Minibinder design against leucine--tRNA ligase

A histidine at the start of a helix, just after a proline, stands out on the largely hydrophobic surface addressed here. The target is leucine--tRNA ligase from Eubacteriales, the enzyme that loads leucine onto its tRNA, and the sequence may cover only one domain. All structures and binding effects described here are computed, and none is measured.

Target sequence: MLESSLHKAIKKVGEDIVQLKMNTAIATLMSLINEIDNAGGVTKEEFRIFLLLLNPFAPHITEELWQMAGFEGQIAHAAWPVYDEAKCHDAEVEIAVQVCGKVRGRVVIAADLDGASAIAAAKQAAGIPEQLAGKAVVKEIYVPGKLVNIVVK

Starting design, a 68-residue minibinder: SLWSKFREAMKLFLKYLKDEGITEFTSEEELEEAIERMQGGVEARFYDRLMRSYDDMEGGNDDYIFRN

Predicted structure:
């Protein structure tokens, strides 16, 4: 959750600085703080990265926080953080889980989850094992981003 | 929570940076001038507030600002 927000922020802030779009870089940092709240706080490594992204805009404050948090060296000499494009994707989606065409539950999955894994997750969603108990699965259908339908007899 | 106090101070600081002088720039010269202004004014204004909020978090318990 926070991992994808952090990689997106590394990418966006870096692009904005190269393009001299400092206002949008600051807005991205403000959004990142909200994502940190959603995650319940920040790990030390995540804080290190946050300071690196903030440093161009607040060199004195970030250097002091860097020292107080116990990071080595000076922030001005630290390497810019590296983002992983594969991790820049958000993507959980809530989908309906149907049994014989009737919605019986819901599950949150990665939006790019493969169909076999999406079906497996749907079969374990709350209430679904009970709907399947004692029945033979005839057909399993995943409609990406929308639903899984499990047909039983 | 202790992170909550630091977060509030940081959000206020970022808002002030955005409002007081960070804009889109058309040249590196404009950017350098804006940074000099920030170093001489905005950062100094928020320094003590941010440092105090960080220190308060450390004194709260063994779980300071970082989640595990």
């Amino acid at each position: 959750m926070l991992e994808s927000s952090l990689h997106k922020a590394i990418k966006k802030v870096g692009e904005d600085i190269v393009q001299l779009k400092m206002n949008t870089a600051i807005a991205t940092l403000m959004s990142l703080i909200n994502e940190i709240d959603n995650a319940g706080g920040v790990t030390k490594e995540e804080f290190r990265i946050f300071l690196l992204l903030l440093n161009p805009f607040a060199p004195h404050i970030t250097e002091e926080l860097w020292q107080m948090a116990g990071f080595e060296g000076q922030i001005a000499h630290a390497a810019w953080p590296v983002y992983d494009e594969a991790k820049c994707h958000d993507a959980e989606v809530e989908i309906a889980v149907q049994v014989c065409g009737k919605v019986r539950g819901r599950v949150v999955i990665a939006a790019d989850l493969d169909g076999a894994s999406a079906i497996a997750a749907a079969k374990q969603a709350a209430g679904i094992p009970e709907q399947l108990a004692g029945k033979a699965v005839v057909k399993e259908i995943y409609v990406p981003g929308k639903l899984v339908n499990i047909v039983v007899k | 929570s202790l992170w909550s106090k630091f977060r509030e101070a940081m959000k206020l600081f970022l808002k002030y940076l955005k409002d007081e002088g960070i804009t889109e720039f058309t040249s590196e010269e404009e950017l350098e001038e804006a940074i000099e202004r920030m170093q001489g004014g905005v950062e100094a204004r928020f320094y003590d507030r941010l440092m105090r909020s960080y220190d308060d978090m450390e004194g709260g318990n063994d779980d300071y600002i970082f989640r595990n």

The binder lays two helices and a C-terminal loop across the target. Each trial mutates the baseline, the best design so far, and is compared with it.

Trial 1. Changing binder Arg7 to Leu and Thr23 to Glu is predicted to boost binding greatly. Arg7, in the first helix, lies against target Ile33 and forms a salt bridge with Asp37. Leucine touches both and adds Ile36, while binder Lys11 takes over the salt bridge. Loop position 23 only grazes the target with either side chain. Removing a long, charged residue from beside the target's isoleucines may be what helps, though the mutations are not tested separately. Both enter the baseline.

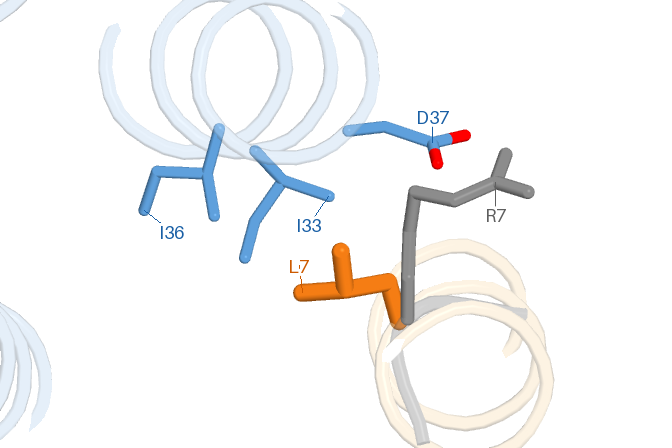
Arg7 to Leu beside target Ile33, Ile36 and Asp37, with the old side chain gray, the new one orange and the target's residues blue. Throughout, dashed lines are the polar contacts of just the one model drawn; only those that persist from model to model count as bonds in the text.

Trial 2. With Tyr54 to Glu, Glu58 to Lys and Arg67 to Trp, the design is expected to be a much weaker binder, and no reliable bound structure emerges. In the baseline, Tyr54 in the second helix covers target Phe47, Leu65, Met68 and Ala69, a poor setting for a carboxylate. Arg67 in the terminal loop pairs with target Glu46, which tryptophan cannot do, and Glu58 is peripheral. Either of the first two losses could matter. The baseline stays.

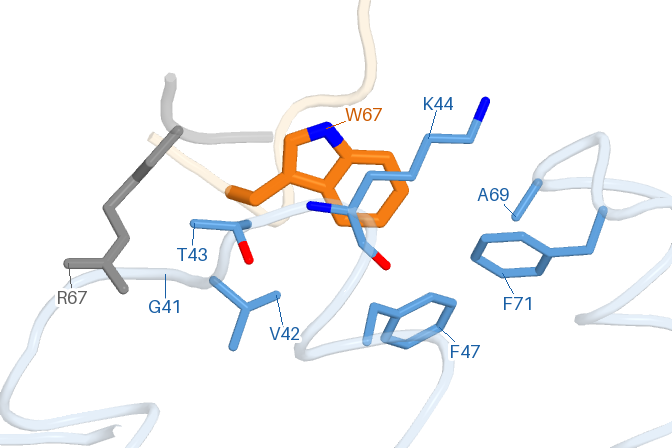
Arg67 to Trp, with the variant laid onto the earlier design's pose, near target Gly41, Val42, Thr43 and Phe47.

Trial 3. The combination of Phe6 to Leu, Leu14 to Ile and Glu43 to Phe is computed to be highly unfavorable. The model cannot place this variant with confidence, so only the old contacts offer clues. Phe6 rests on target Phe47 and Leu65, and Leu14 on Ile26, Leu29, Met30 and Ile33. Glu43 accepts hydrogen bonds from the target backbone at His60 and Ile61. Phenylalanine cannot replace those bonds, and the other mutations reshape hydrophobic contacts, but the blame cannot be divided. None is kept.

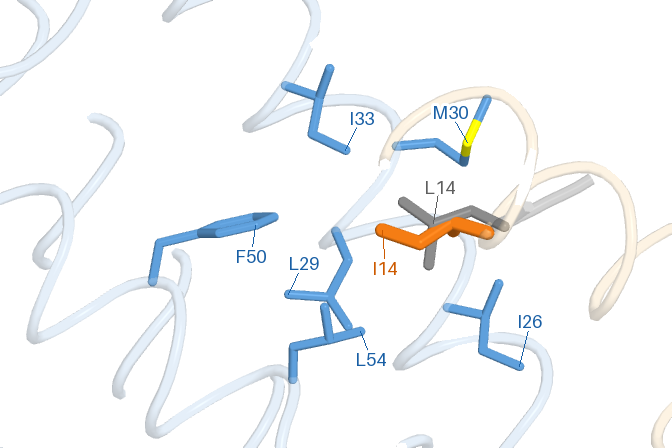
Leu14 to Ile among target Ile26, Leu29, Met30 and Ile33.

Trial 4. Met10 to Ile, Tyr54 to Leu and Arg67 to Asn together are predicted to diminish binding sharply, leaving no dependable pose. Binder Met10 reaches from the first helix to target Ile33, Phe50 and Leu54, which a shorter, branched isoleucine may struggle to do. The variant also gives up the ring at position 54 and the charge that pairs with target Glu46. Any of these could contribute, and the baseline is unchanged.

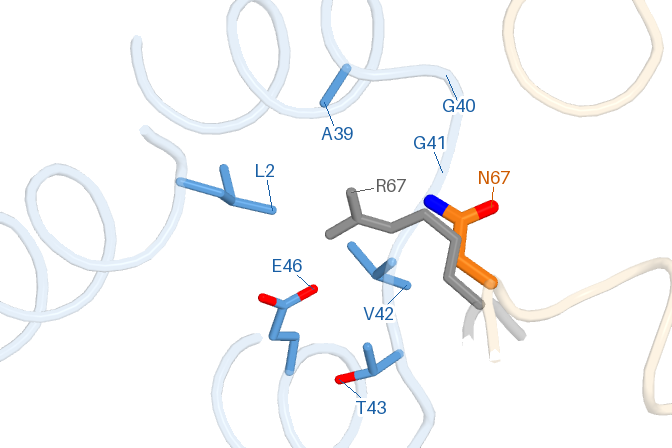
Arg67 to Asn near target Gly41, Val42, Thr43 and Glu46.

Trial 5. Tyr54 to Phe, made alone, is computed to be neutral. The ring still sits on target Phe47, Leu65 and Met68, and only the contact with Ala69 disappears. The hydroxyl therefore seems dispensable on this hydrophobic patch. The baseline retains tyrosine.

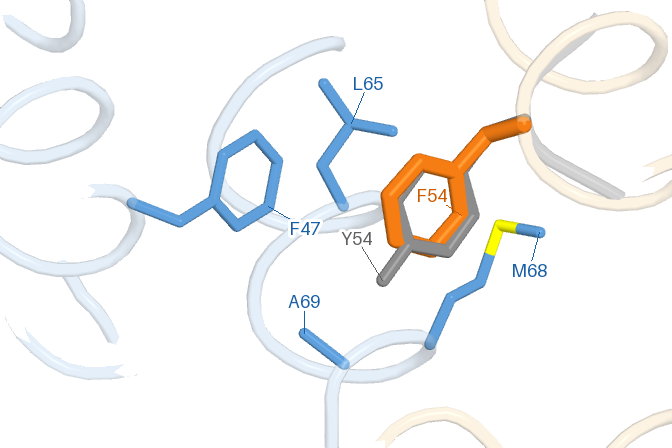
Tyr54 to Phe against target Phe47, Leu65, Met68 and Ala69.

Trial 6. Mutating Phe66 to Met gives what is expected to be a weaker binder. From the terminal loop, the phenylalanine covers target Val42, Thr43, Lys44 and Phe47, whereas methionine only brushes Val42 and Lys44. Binder Trp3 also loses touch with target Phe47, though it gains Ile36. A broad, rigid ring apparently fills this spot better than a flexible chain of similar hydrophobicity. Phe66 stays.

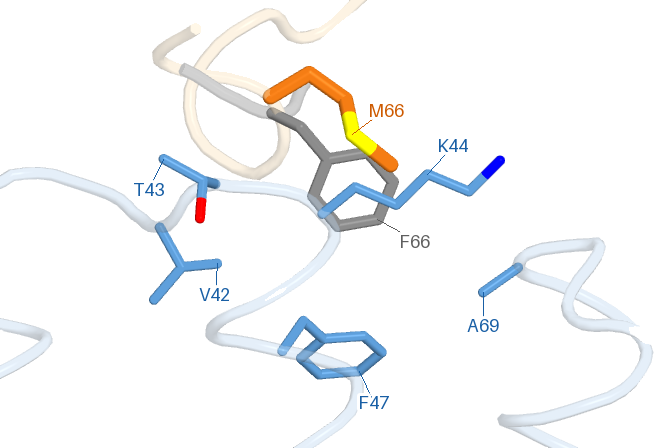
Phe66 to Met beside target Val42, Thr43, Lys44 and Phe47.

Trial 7. The pair Glu24 to Ile and Glu43 to Ala is computed to be unfavorable. Binder Glu43 caps the target helix that begins around His60, accepting hydrogen bonds from the exposed backbone NH groups of His60 and Ile61. Alanine cannot do this and hardly reaches Ile61, and nearby binder Tyr47 loses contact with both residues. The missing cap is the likelier cause, but loop position 24 also gives up its contact with target Lys21. Neither mutation is carried forward.

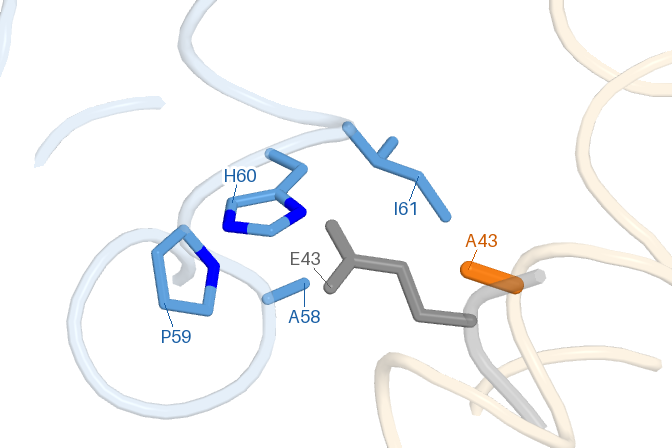
Glu43 to Ala facing target Ala58, Pro59, His60 and Ile61.

Trial 8. Leu31 to Tyr is predicted to boost binding. Leucine, early in the second helix, touches only target Met22, while the larger ring spans Met22 and Leu20. Further along the helix, binder Ile35 gains contact with target Phe57, and binder Met38 with Met22. Fuller coverage of this hydrophobic edge probably accounts for the gain, and Tyr31 joins the baseline.

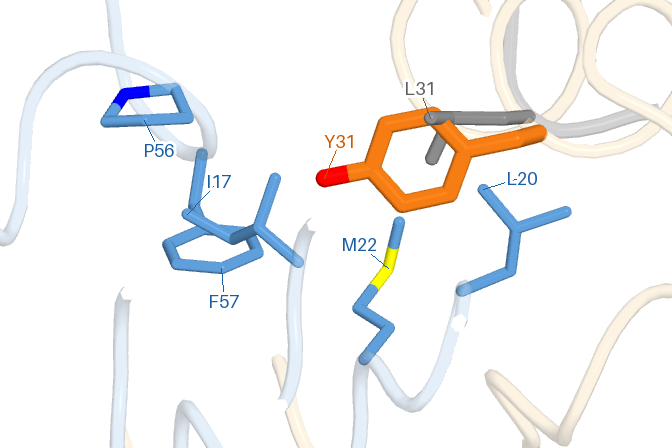
Leu31 to Tyr near target Leu20, Met22 and Phe57.

Trial 9. A design carrying Ile35 to Phe, Gln39 to Arg and Tyr54 to Phe is expected to be a stronger binder. Phe35 offers a larger surface to the same partners as isoleucine, target Met22 and Phe57. Gln39 lies against target Pro59 and His60, whereas arginine lies along Phe57 and Pro59 and hydrogen-bonds to the backbone of Pro56. In the first helix, Leu17 gains target Phe57, Ser4 bonds to Asp37, and Lys11 trades its salt bridge for a hydrogen bond to Asn34. Since Phe54 alone is neutral in trial 5, the benefit probably comes from position 35, position 39 or both. All three mutations pass into the baseline.

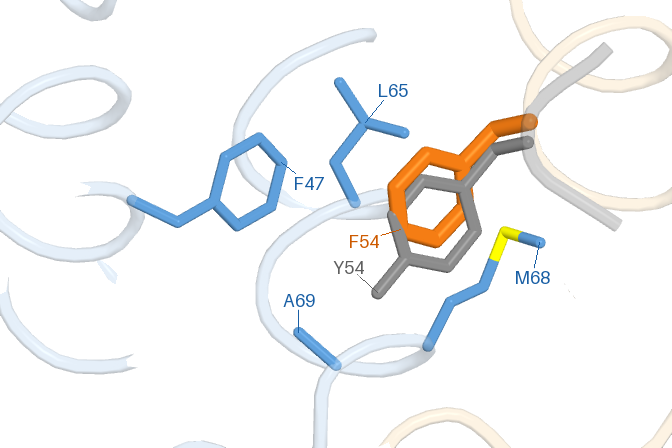
Tyr54 to Phe with target Phe47, Leu65, Met68 and Ala69.

Trial 10. Phe13 to Lys with Leu14 to His is predicted to diminish binding severely, and no credible complex is obtained. In the baseline, Phe13 meets target Ala58 and Ile61, and Leu14 meets Ile26, Leu29 and Met30. These nonpolar partners offer little to compensate for burying a charged or polar group, which may explain the result. Both mutations are dropped.

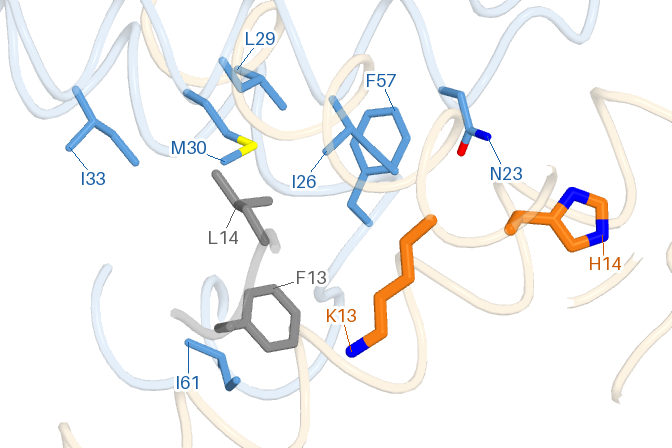
Leu14 to His and Phe13 to Lys, with the variant laid onto the earlier design's pose, near target Ile26, Leu29, Met30 and Ile61.

Trial 11. Together, Lys15 to Gln, Lys18 to Tyr and Tyr64 to Leu leave predicted binding about the same. Position 15 only skims target Met30, and loop position 64 has no lasting target contact with either residue. Tyr18 keeps the lysine's contacts with target Asn23 and Ile26, and adds Met30 and a backbone hydrogen bond with Asn23. Binder Leu14, however, loses Ile26, so gains and losses may cancel. The baseline holds.

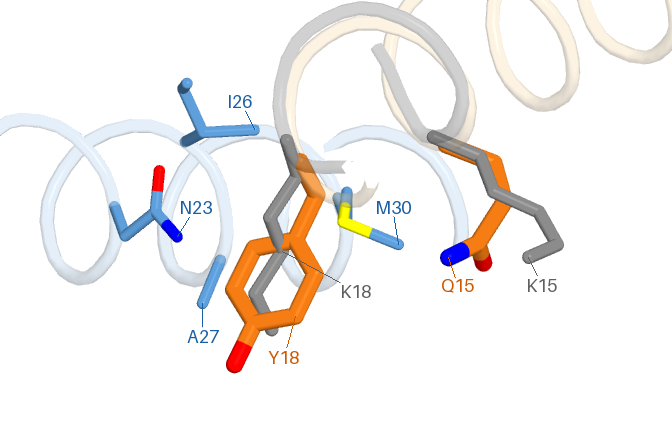
Lys18 to Tyr and Lys15 to Gln beside target Asn23, Ile26 and Met30.

Trial 12. Leu7 to Thr plus Glu58 to Asn is computed to make little difference. Threonine keeps target Ile33 and Asp37, giving up Ile36 but hydrogen-bonding to Asp37. Position 58 remains at the fringe of target Met68. Position 7 thus seems to accept a compact side chain of either polarity, which suggests that any benefit there in trial 1 owes more to losing arginine than to leucine itself. The baseline keeps Leu7 and Glu58.

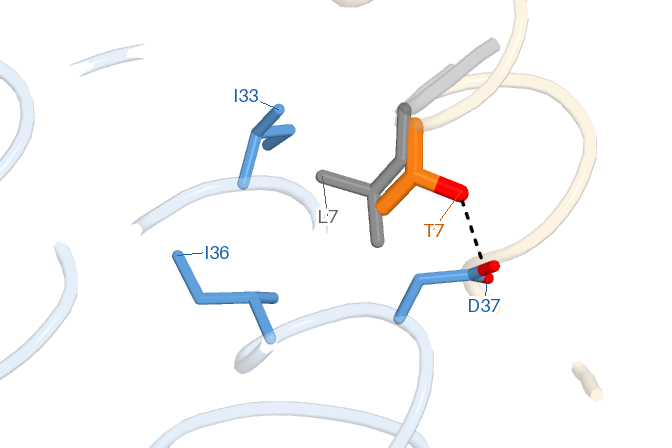
Leu7 to Thr beside target Ile33, Ile36 and Asp37.

Trial 13. With Lys18 to Tyr, Tyr64 to Leu and Arg67 to Ile, the design is expected to be a weaker binder. Ile67 preserves the backbone-to-backbone hydrogen bond with target Val42, but loses the salt bridge to Glu46, the hydrogen bond to Gly41 and the packing against Val42 and Thr43. Tyr18 again reaches target Met30, and Leu64 makes no stable contact. Both also appear in the neutral trial 11, so losing the arginine is the probable cause. The variant is set aside.

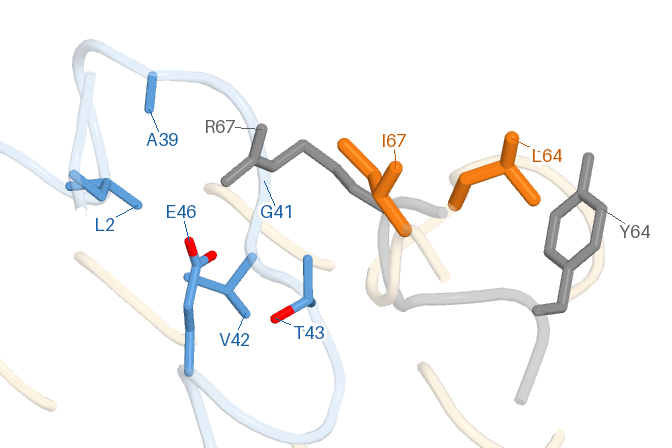
Arg67 to Ile and Tyr64 to Leu, shown with target Gly41, Val42, Thr43 and Glu46.

Trial 14. The single mutation Leu14 to Tyr is computed to be strongly unfavorable, with no trustworthy pose. Leucine nestles among target Ile26, Leu29 and Met30, where a long ring with a polar tip probably does not fit. Together with the variants carrying isoleucine or histidine here, this suggests a site that selects for shape as well as hydrophobicity, although only tyrosine is tested alone. Leu14 remains.

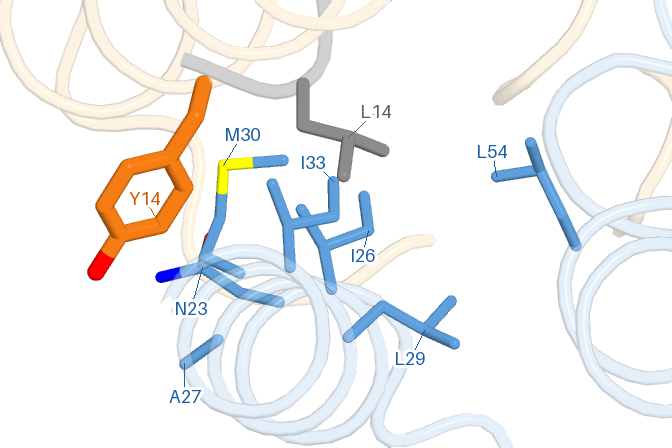
Leu14 to Tyr among target Ile26, Leu29, Met30 and Ile33.

Trial 15. Combining Phe13 to Leu, Arg39 to Asn and Met51 to Gln is predicted to diminish binding substantially. Leu13 keeps target Ile61 but loses Ala58. Asn39 hydrogen-bonds to target His60, giving up the bond to Pro56 and the contacts with Phe57 and Pro59. Met51 lies on target Ile61, Glu64 and Leu65, while glutamine scarcely touches Glu64. Each mutation thins the packing, and the new hydrogen bond apparently cannot make up the combined loss. The baseline is retained.

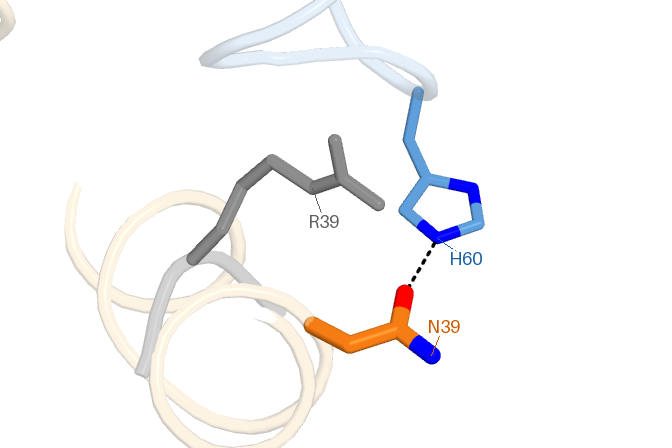
Arg39 to Asn near target His60, with the old binder laid onto the new pose.

Trial 16. Leu14 to Phe, Lys18 to Ile and Phe54 to Lys yield what is expected to be a far weaker binder, whose placement is uncertain. Phe14 may crowd the space by target Ile26, Leu29 and Met30, and Lys54 would bring a charge to target Phe47, Leu65 and Met68. Ile18 shortens a side chain that reaches target Asn23 and Ile26. The effects cannot be separated, and none of the mutations is adopted.

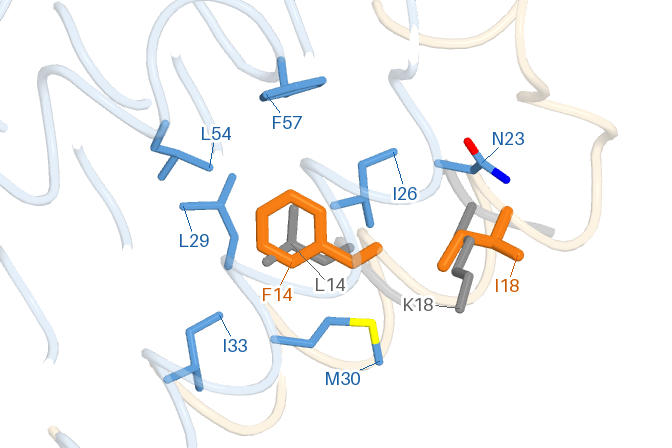
Leu14 to Phe and Lys18 to Ile near target Asn23, Ile26, Leu29 and Met30.

The best design overall comes from trial 9 and carries Arg7 to Leu, Thr23 to Glu, Leu31 to Tyr, Ile35 to Phe, Gln39 to Arg and Tyr54 to Phe. Its interface is modelled with confidence, and it is expected to be a much stronger binder than the starting design.

Final sequence: SLWSKFLEAMKLFLKYLKDEGIEEFTSEEEYEEAFERMRGGVEARFYDRLMRSFDDMEGGNDDYIFRN

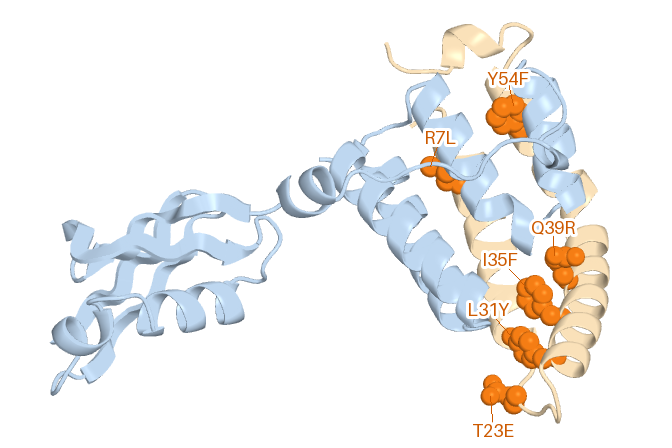
The whole final complex, with the target pale blue, the binder pale orange and the side chains that differ from the start as orange spheres.

For this target, the predictions favor a broad hydrophobic face held by a few polar anchors. On the binder's first helix, they favor leucine at 14 against target Ile26, Leu29 and Met30, and a compact residue at 7. Phe6, Met10 and Phe13, along with Met51 on the second helix, appear worth keeping, though they are only ever changed in combination. Aromatic rings suit binder positions 31 and probably 35, over target Leu20, Met22 and Phe57, and positions 54 and 66, around target Phe47.

The favored polar anchors are binder Glu43 on the target backbone at His60 and Ile61, Arg67 paired with target Glu46, and possibly Arg39 on the backbone of target Pro56. Binder positions 15, 18, 58 and 64 look more tolerant. The predictions argue against a bulky ring at 14, a flexible chain at 66, charges on the hydrophobic face at 13 or 54, and side chains at 43 or 67 that cannot make those polar bonds.